Researcher: The target is a bacterial type I restriction modification DNA specificity domain-containing protein: MWTKFEDVFEITMGQSPSGTDINHTDGLEFHQGKLFFGSLTLRHSQIFTDKPTKIAPANSLIMCVRAPVGDVNIIDREICIGRGLCALNPLGGISTNFMFFWVNYFKDIFEAQATGSTFTAISGEIIRNQSIPLPPLKEQQRILNHIQQIYGMLDGIVGEL

The starting design is an 81-residue minibinder: MSKLEKKVLKRALKNAFIGLMELVADGKADDEVLEGSYNFKKEVYEAVMNGDLEKADEIAKKEDPELYKRVKEKVEAEARQ

Backbone model:
Amino acid sequence: MWTKFEDVFEITMGQSPSGTDINHTDGLEFHQGKLFFGSLTLRHSQIFTDKPTKIAPANSLIMCVRAPVGDVNIIDREICIGRGLCALNPLGGISTNFMFFWVNYFKDIFEAQATGSTFTAISGEIIRNQSIPLPPLKEQQRILNHIQQIYGMLDGIVGEL
Amino acid sequence: MSKLEKKVLKRALKNAFIGLMELVADGKADDEVLEGSYNFKKEVYEAVMNGDLEKADEIAKKEDPELYKRVKEKVEAEARQ
């Protein structure tokens, strides 16, 4: 049950709008990098663009492609994403919450493949070709509650240490 | 526990979770495997919340000594760089 990221995600590499197209009033919410990342869900930026370049659909994972490479958050709304981010939109009814745990597994792998001495980054080709072990959908639903509980305890342990 | 020892414990627990996810992907994570992993993490969690970090570390070592050893060696090697 090994497949590639490109087969289970619609992948969108970010592209920043011109600085003159960015405002603090209205338009599509814009994120350049991880500034508004929460523990799981992306916070609102209060930064907008009226000329969106690359758009991430609601219920996507948003992953850093520049330092810190591989950090992820989930979005519950459509946003514009800049050069520091990509969107991983699960296909085929795959749960975004389930995939969040898998993408965190790949952070160290992606970070090790990042290139550039000044602007460490990972390419879309590396992301698209990454192998992922994915169980069938009904197995995902069966185990999701257990995995969420285990991850929550791990997060609590790490935070307390 | 030292900062280094805490780092070893954290990484060992993360790698154990990754190992569980690999069993899931291979179709080898039945309910007994999931419950066992839950109970292990719960025991470590309770020890940490009670402030008994030495007990938490002992539980993690005992659960998967080979994993713990590999993680410790890697963390220590990184600290020397």

How does it sit?

Modeller: Its first two helices cover a largely hydrophobic, helical surface. Binder Phe17 nestles among target Phe101, Ile147, Ile150, Tyr151 and Leu154, while binder Asp31 forms a salt bridge with target Arg142. All structures and outcomes here are computed predictions, unverified by measurement. Edits are always to the binder, and residues numbered above 100 are the target's.

Researcher: True or false: Glu22→Val/Tyr38→Val would outperform the starting design.

Modeller: False, it is predicted to do far worse. Glu22 in helix 1 hydrogen-bonds to Tyr105, and Tyr38 in helix 2 rests on Gln149, Ile150 and Met153. Valine offers neither that hydrogen bond nor that reach, but the variant has no reliable placement to inspect.

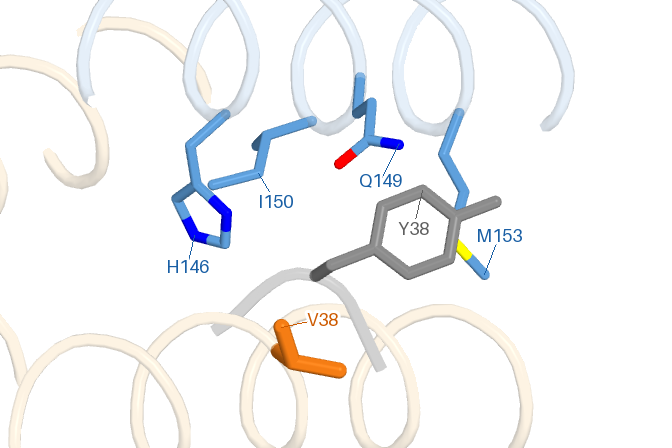
Tyr38→Val near target His146, Gln149, Ile150 and Met153, with the old side chain gray, the new orange and target residues blue. In every panel, a dashed line is a polar contact in that particular model; some don't hold up in repeat predictions, and the text doesn't count them.

Researcher: Does Leu20→Met/Ala29→Gln improve binding?

Modeller: No, a large predicted regression. Leu20 in helix 1 lies against Ile147, and the backbone of loop residue Ala29 hydrogen-bonds to Arg142. The variant's position is uncertain, leaving the cause open.

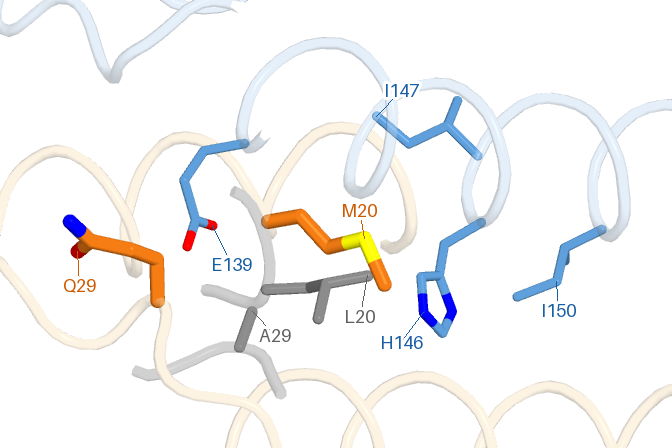
Leu20→Met/Ala29→Gln with target Glu139, His146, Ile147 and Ile150.

Researcher: Give me a call on Asp30→Ser/Lys41→Tyr: keep, cut or indifferent?

Modeller: Keep; modelled binding improves, and this becomes the working design. In helix 2, Lys41 meets only Ile150, whereas tyrosine also covers Met153 and Leu154. Loop position 30 grazes Arg142 either way. A ring plausibly suits this greasy patch better than a charge, though neither edit is tested alone.

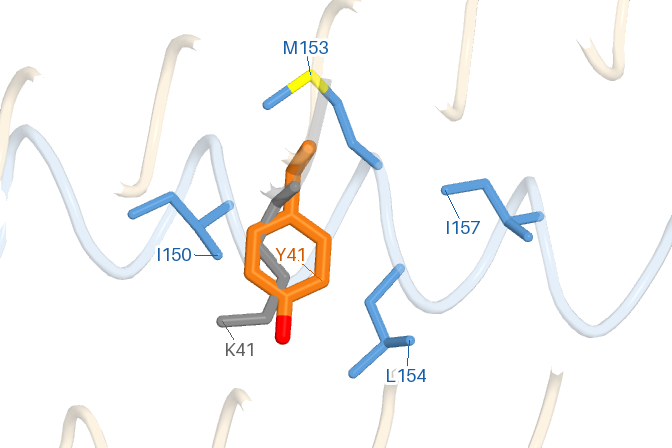
Lys41→Tyr with target Ile150, Met153, Leu154 and Ile157.

Researcher: Would Leu34→Lys outcompete the working design?

Modeller: No, it is expected to lose badly. Leu34 in helix 2 sits against Ile143 and His146, while lysine finds no lasting partner. The binder shifts, losing both bonds to Arg142 and Leu13's contact with Ile157. Burying a charge here is probably costly.

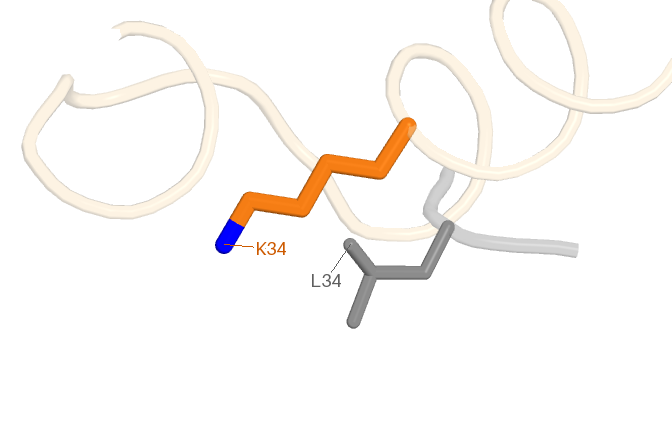
Leu34→Lys, with the old binder overlaid on the new pose and no target residue near enough to draw.

Researcher: If Lys6→Ile/Val24→Asn were adopted, would it be worth keeping?

Modeller: No, predicted binding declines steeply. In helix 1, Lys6 only brushes Leu161, while Val24 fits against Trp102 and Ile143. A polar amide may suit those neighbours poorly, but no dependable complex emerges to support that.

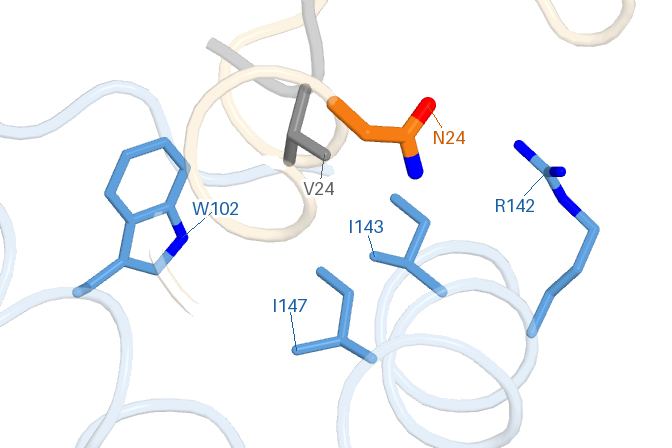
Val24→Asn overlaid on the earlier pose, with target Trp102, Arg142, Ile143 and Ile147.

Researcher: Assume Ala29→Trp were introduced. Is binding predicted to drop?

Modeller: Yes, it is predicted to drop. Tryptophan keeps the backbone bond to Arg142 and adds Pro135, Pro136, Glu139 and Ile143. However, the binder moves: its Leu9 and Lys10 leave Leu161, and Leu13 trades Ile157 for Ile150, Tyr151 and Leu154. Accommodating the ring may cost more than it earns.

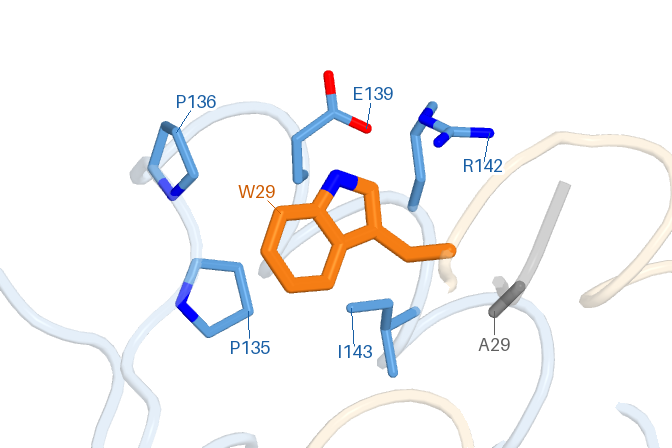
Ala29→Trp with target Pro135, Pro136, Glu139, Arg142 and Ile143.

Researcher: True or false: Leu20→Trp/Val48→Glu would outperform the working design.

Modeller: False, it is predicted to fall far behind. Leu20 now just skims Ile147 and Ile150, and Val48 in helix 2 touches Glu160 and Leu161. Tryptophan could crowd the interface and glutamate could repel Glu160, but the variant cannot be placed reliably.

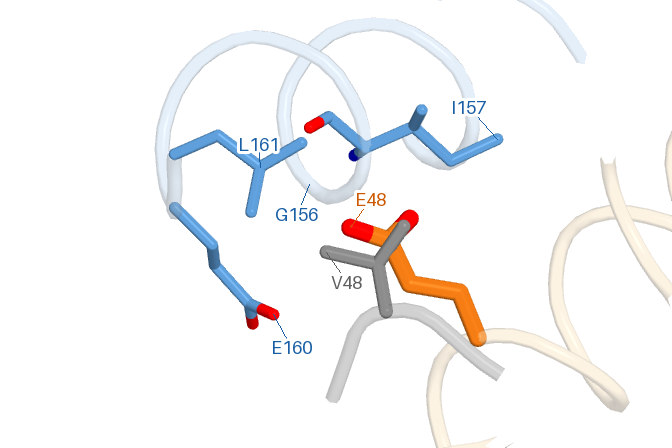
Val48→Glu with target Gly156, Ile157, Glu160 and Leu161.

Researcher: Does Lys14→Glu/Ile18→Lys represent an improvement?

Modeller: Yes, a large predicted improvement, and both helix 1 edits join the working design. Ile18 has no consistent partner at this stage, whereas Lys18 forms a salt bridge with Asp108. Position 14 goes from resting on Val158 to grazing it and Leu154, and binder Met21 loses Ile147. The charge pair may help, but its share is unknown.

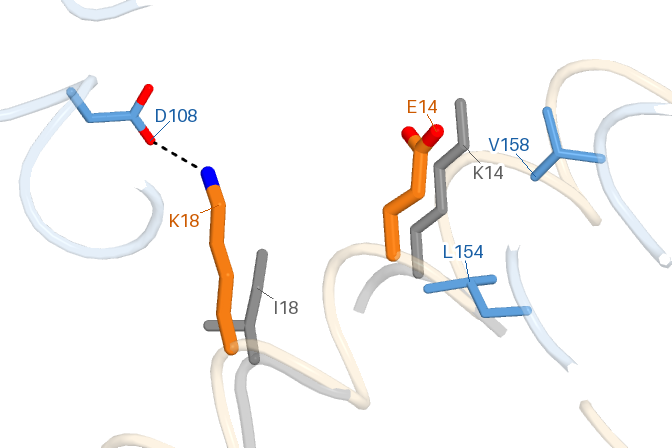
Lys14→Glu/Ile18→Lys with target Asp108, Leu154 and Val158.

Researcher: Keep, cut or indifferent on Met21→Tyr/Met49→Phe?

Modeller: Cut; computed binding worsens. In helix 1, Tyr21 retains Phe101, Trp102 and Tyr105 and adds a hydrogen bond to Phe101's backbone. In helix 2, Phe49 retains Gly156 and Glu160. Yet binder Leu13 loses Ile157 and Tyr45 loses Gly156, so the stiffer rings may disturb the wider fit.

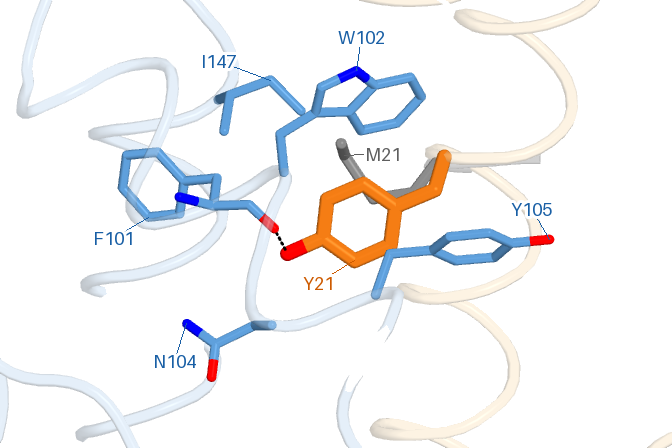
Met21→Tyr with target Phe101, Trp102 and Tyr105.

Researcher: Would Met21→Gly outcompete the working design?

Modeller: No, it is expected to lose heavily. Methionine's packing against three aromatic rings dwindles to a faint touch on Trp102, probably leaving a cavity. Binder Ala25 also loses Trp102, and Tyr45 loses Gly156.

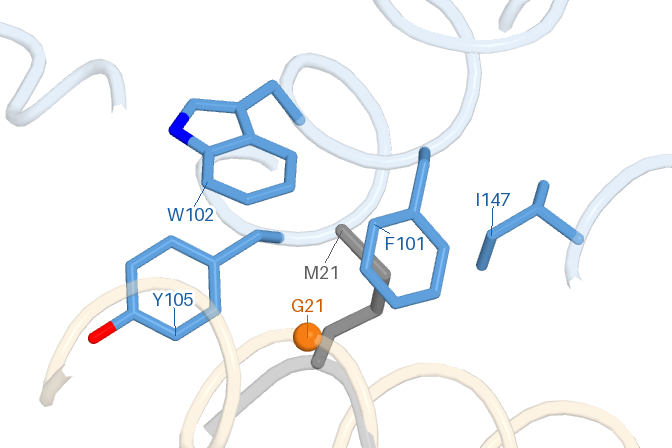
Met21→Gly with target Phe101, Trp102, Tyr105 and Ile147.

Researcher: Would Met21→Leu/Ala25→Glu be worth keeping?

Modeller: No, modelled binding declines sharply. Leucine holds Trp102 and Tyr105 but misses Phe101. One helical turn along, position 25 trades Trp102 for Pro133 and a hydrogen bond to target Trp2. Either leucine's shorter reach or the added charge could be responsible.

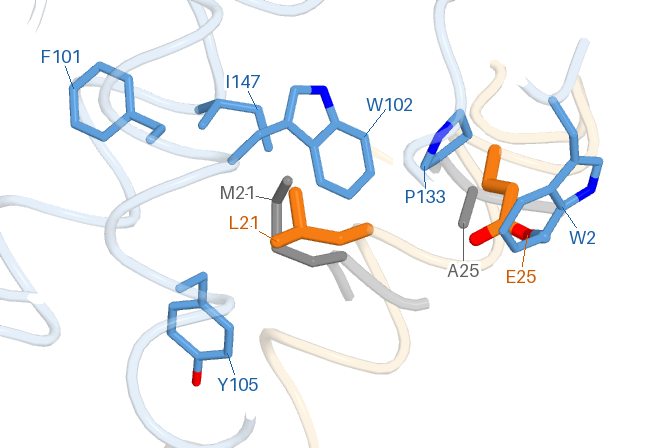
Met21→Leu/Ala25→Glu with target Trp2, Phe101, Trp102, Tyr105 and Pro133.

Researcher: Assume Phe17→Val/Ala29→Trp were introduced. Would binding drop?

Modeller: Yes, a steep drop is predicted. Of Phe17's hydrophobic pocket, valine reaches only Tyr151. Trp29 keeps the Arg142 bond and adds Pro135 and Ile143. Since Trp29 alone is less damaging in an earlier trial, emptying the pocket probably adds to the loss.

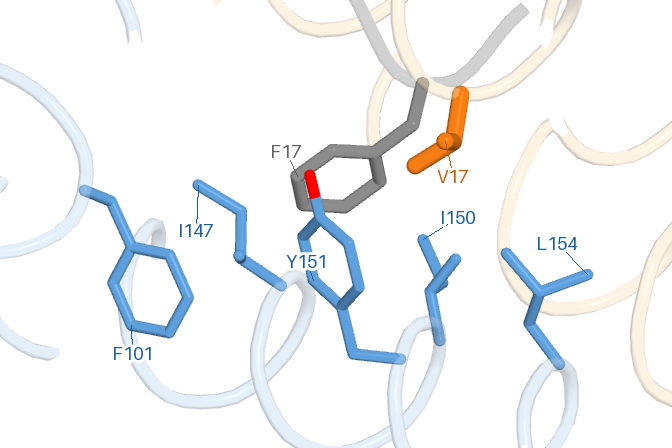
Phe17→Val with target Phe101, Ile147, Ile150, Tyr151 and Leu154.

Researcher: True or false: Glu14→Trp/Ala25→Met would outperform the working design.

Modeller: False, the prediction is roughly a tie. Trp14 turns glancing contacts into packing against Tyr151, Leu154 and Val158, and Met25 extends beyond Trp102 to Tyr105, Phe106 and Pro133. Helix 2 loses contacts with Ile143, Met153 and Gly156, perhaps cancelling the gains. Neither edit is kept.

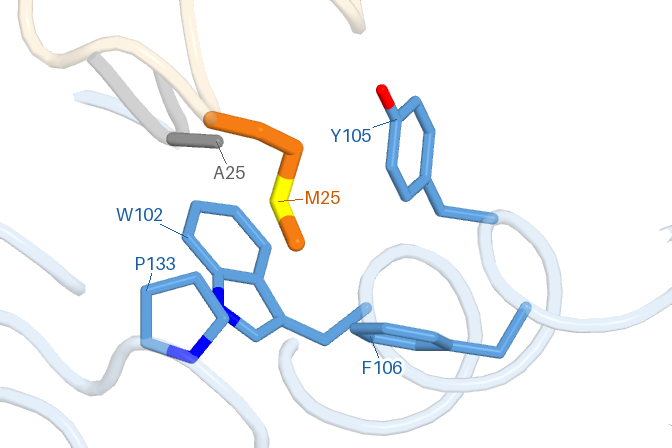
Ala25→Met with target Trp102, Tyr105, Phe106 and Pro133.

Researcher: Is Glu22→Asp an improvement?

Modeller: Yes, predicted binding improves, and it enters the working design. Glu22 by now only leans on Tyr105, while aspartate both leans on it and hydrogen-bonds to it. The shorter chain probably positions the same charge better.

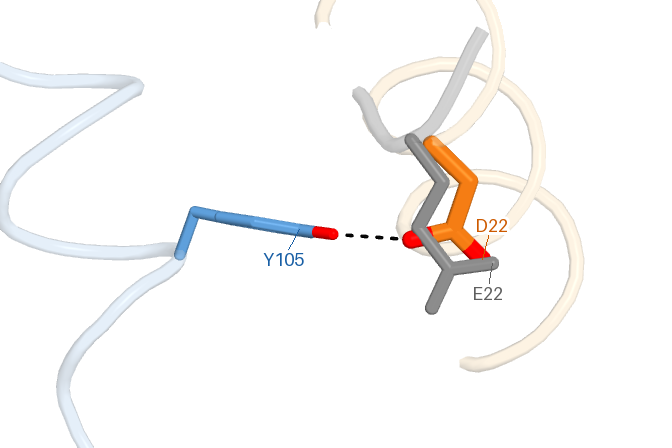
Glu22→Asp with target Tyr105.

Researcher: Your call on Leu34→Gln: keep, cut or indifferent?

Modeller: Cut; computed binding is far worse. Glutamine stays against His146 and gains a hydrogen bond to it, but gives up Ile143. Together with the lysine trial, this suggests the site needs a nonpolar side chain.

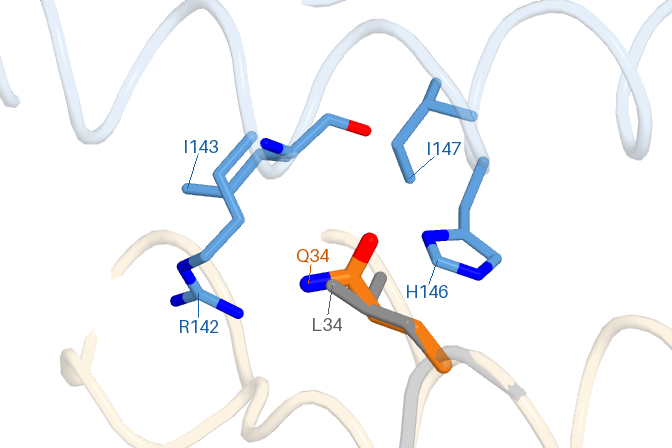
Leu34→Gln with target Arg142, Ile143, His146 and Ile147.

Researcher: Would Met49→Lys outcompete the working design?

Modeller: Plausibly not; they are predicted to be evenly matched, so Met49 stays. Lysine gives up methionine's contacts with Gly156 and Glu160 without a steady replacement, suggesting they contribute little.

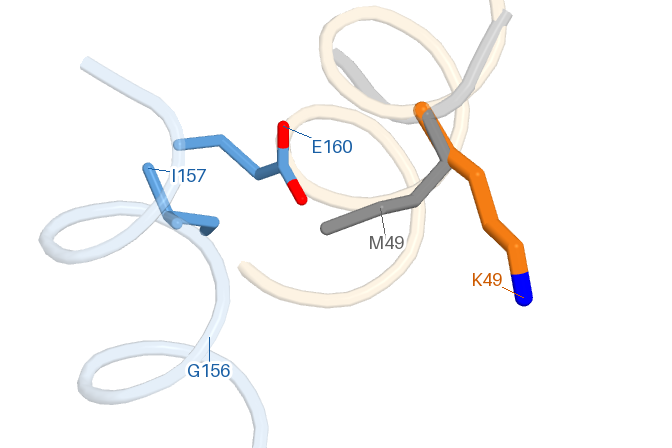
Met49→Lys with target Gly156, Ile157 and Glu160.

Researcher: If Lys18→Leu/Lys42→Leu were adopted, would it be worth keeping?

Modeller: Not especially; predicted binding barely changes, and both lysines stay. Leu18 keeps Lys18's contact with Tyr105 but loses the Asp108 salt bridge. Position 42 in helix 2 touches Met153 either way, and binder Glu14 settles against Leu154. The bridge may be dispensable, or its loss may be compensated.

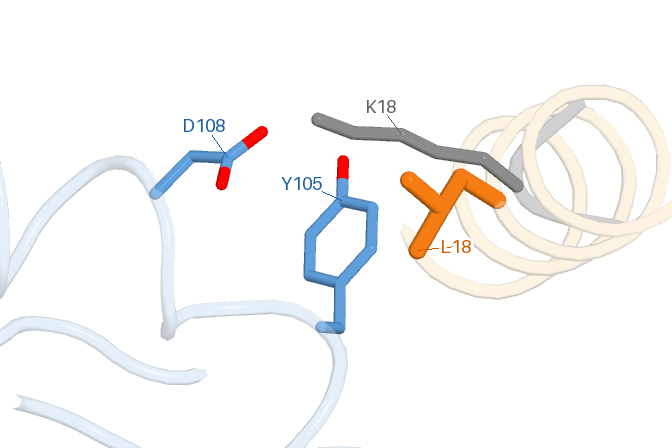
Lys18→Leu with target Tyr105 and Asp108.

Researcher: Which design ranks best overall?

Modeller: The one carrying Lys14→Glu/Ile18→Lys/Glu22→Asp/Asp30→Ser/Lys41→Tyr, which has a confidently modelled interface and is predicted to bind far better than the start.

Its sequence is: MSKLEKKVLKRALENAFKGLMDLVADGKASDEVLEGSYNFYKEVYEAVMNGDLEKADEIAKKEDPELYKRVKEKVEAEARQ

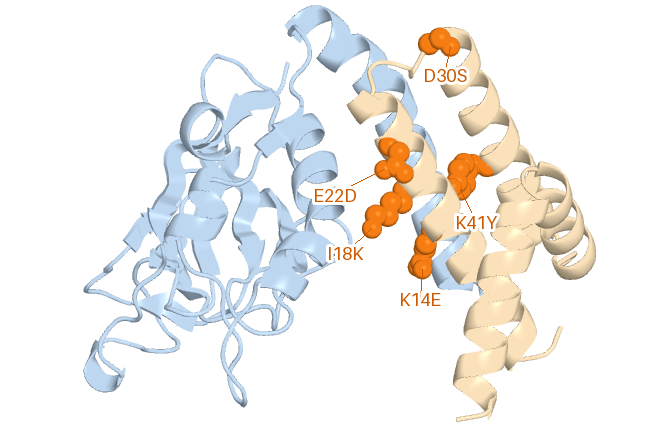
The whole final complex, with the target pale blue, the binder pale orange and side chains that differ from the start as orange spheres.

Researcher: What does this target want from a binder?

Modeller: The predictions favor a hydrophobic core on the binder's contact face: a large ring at 17, flexible methionine at 21 and leucine at 34. Paired edits also support, less directly, tyrosines at 38 and 41 and valines at 24 and 48. Around that core, they favor Asp22 bonding to Tyr105, Glu14 together with Lys18, and keeping Ala29 and Asp31 engaged with Arg142. Position 49 appears more forgiving.

They argue against polar side chains at 34, glycine at 21 and a bulky ring at 29. Extra contacts alone are a poor guide, since several variants gain them locally, lose others elsewhere and rank no higher.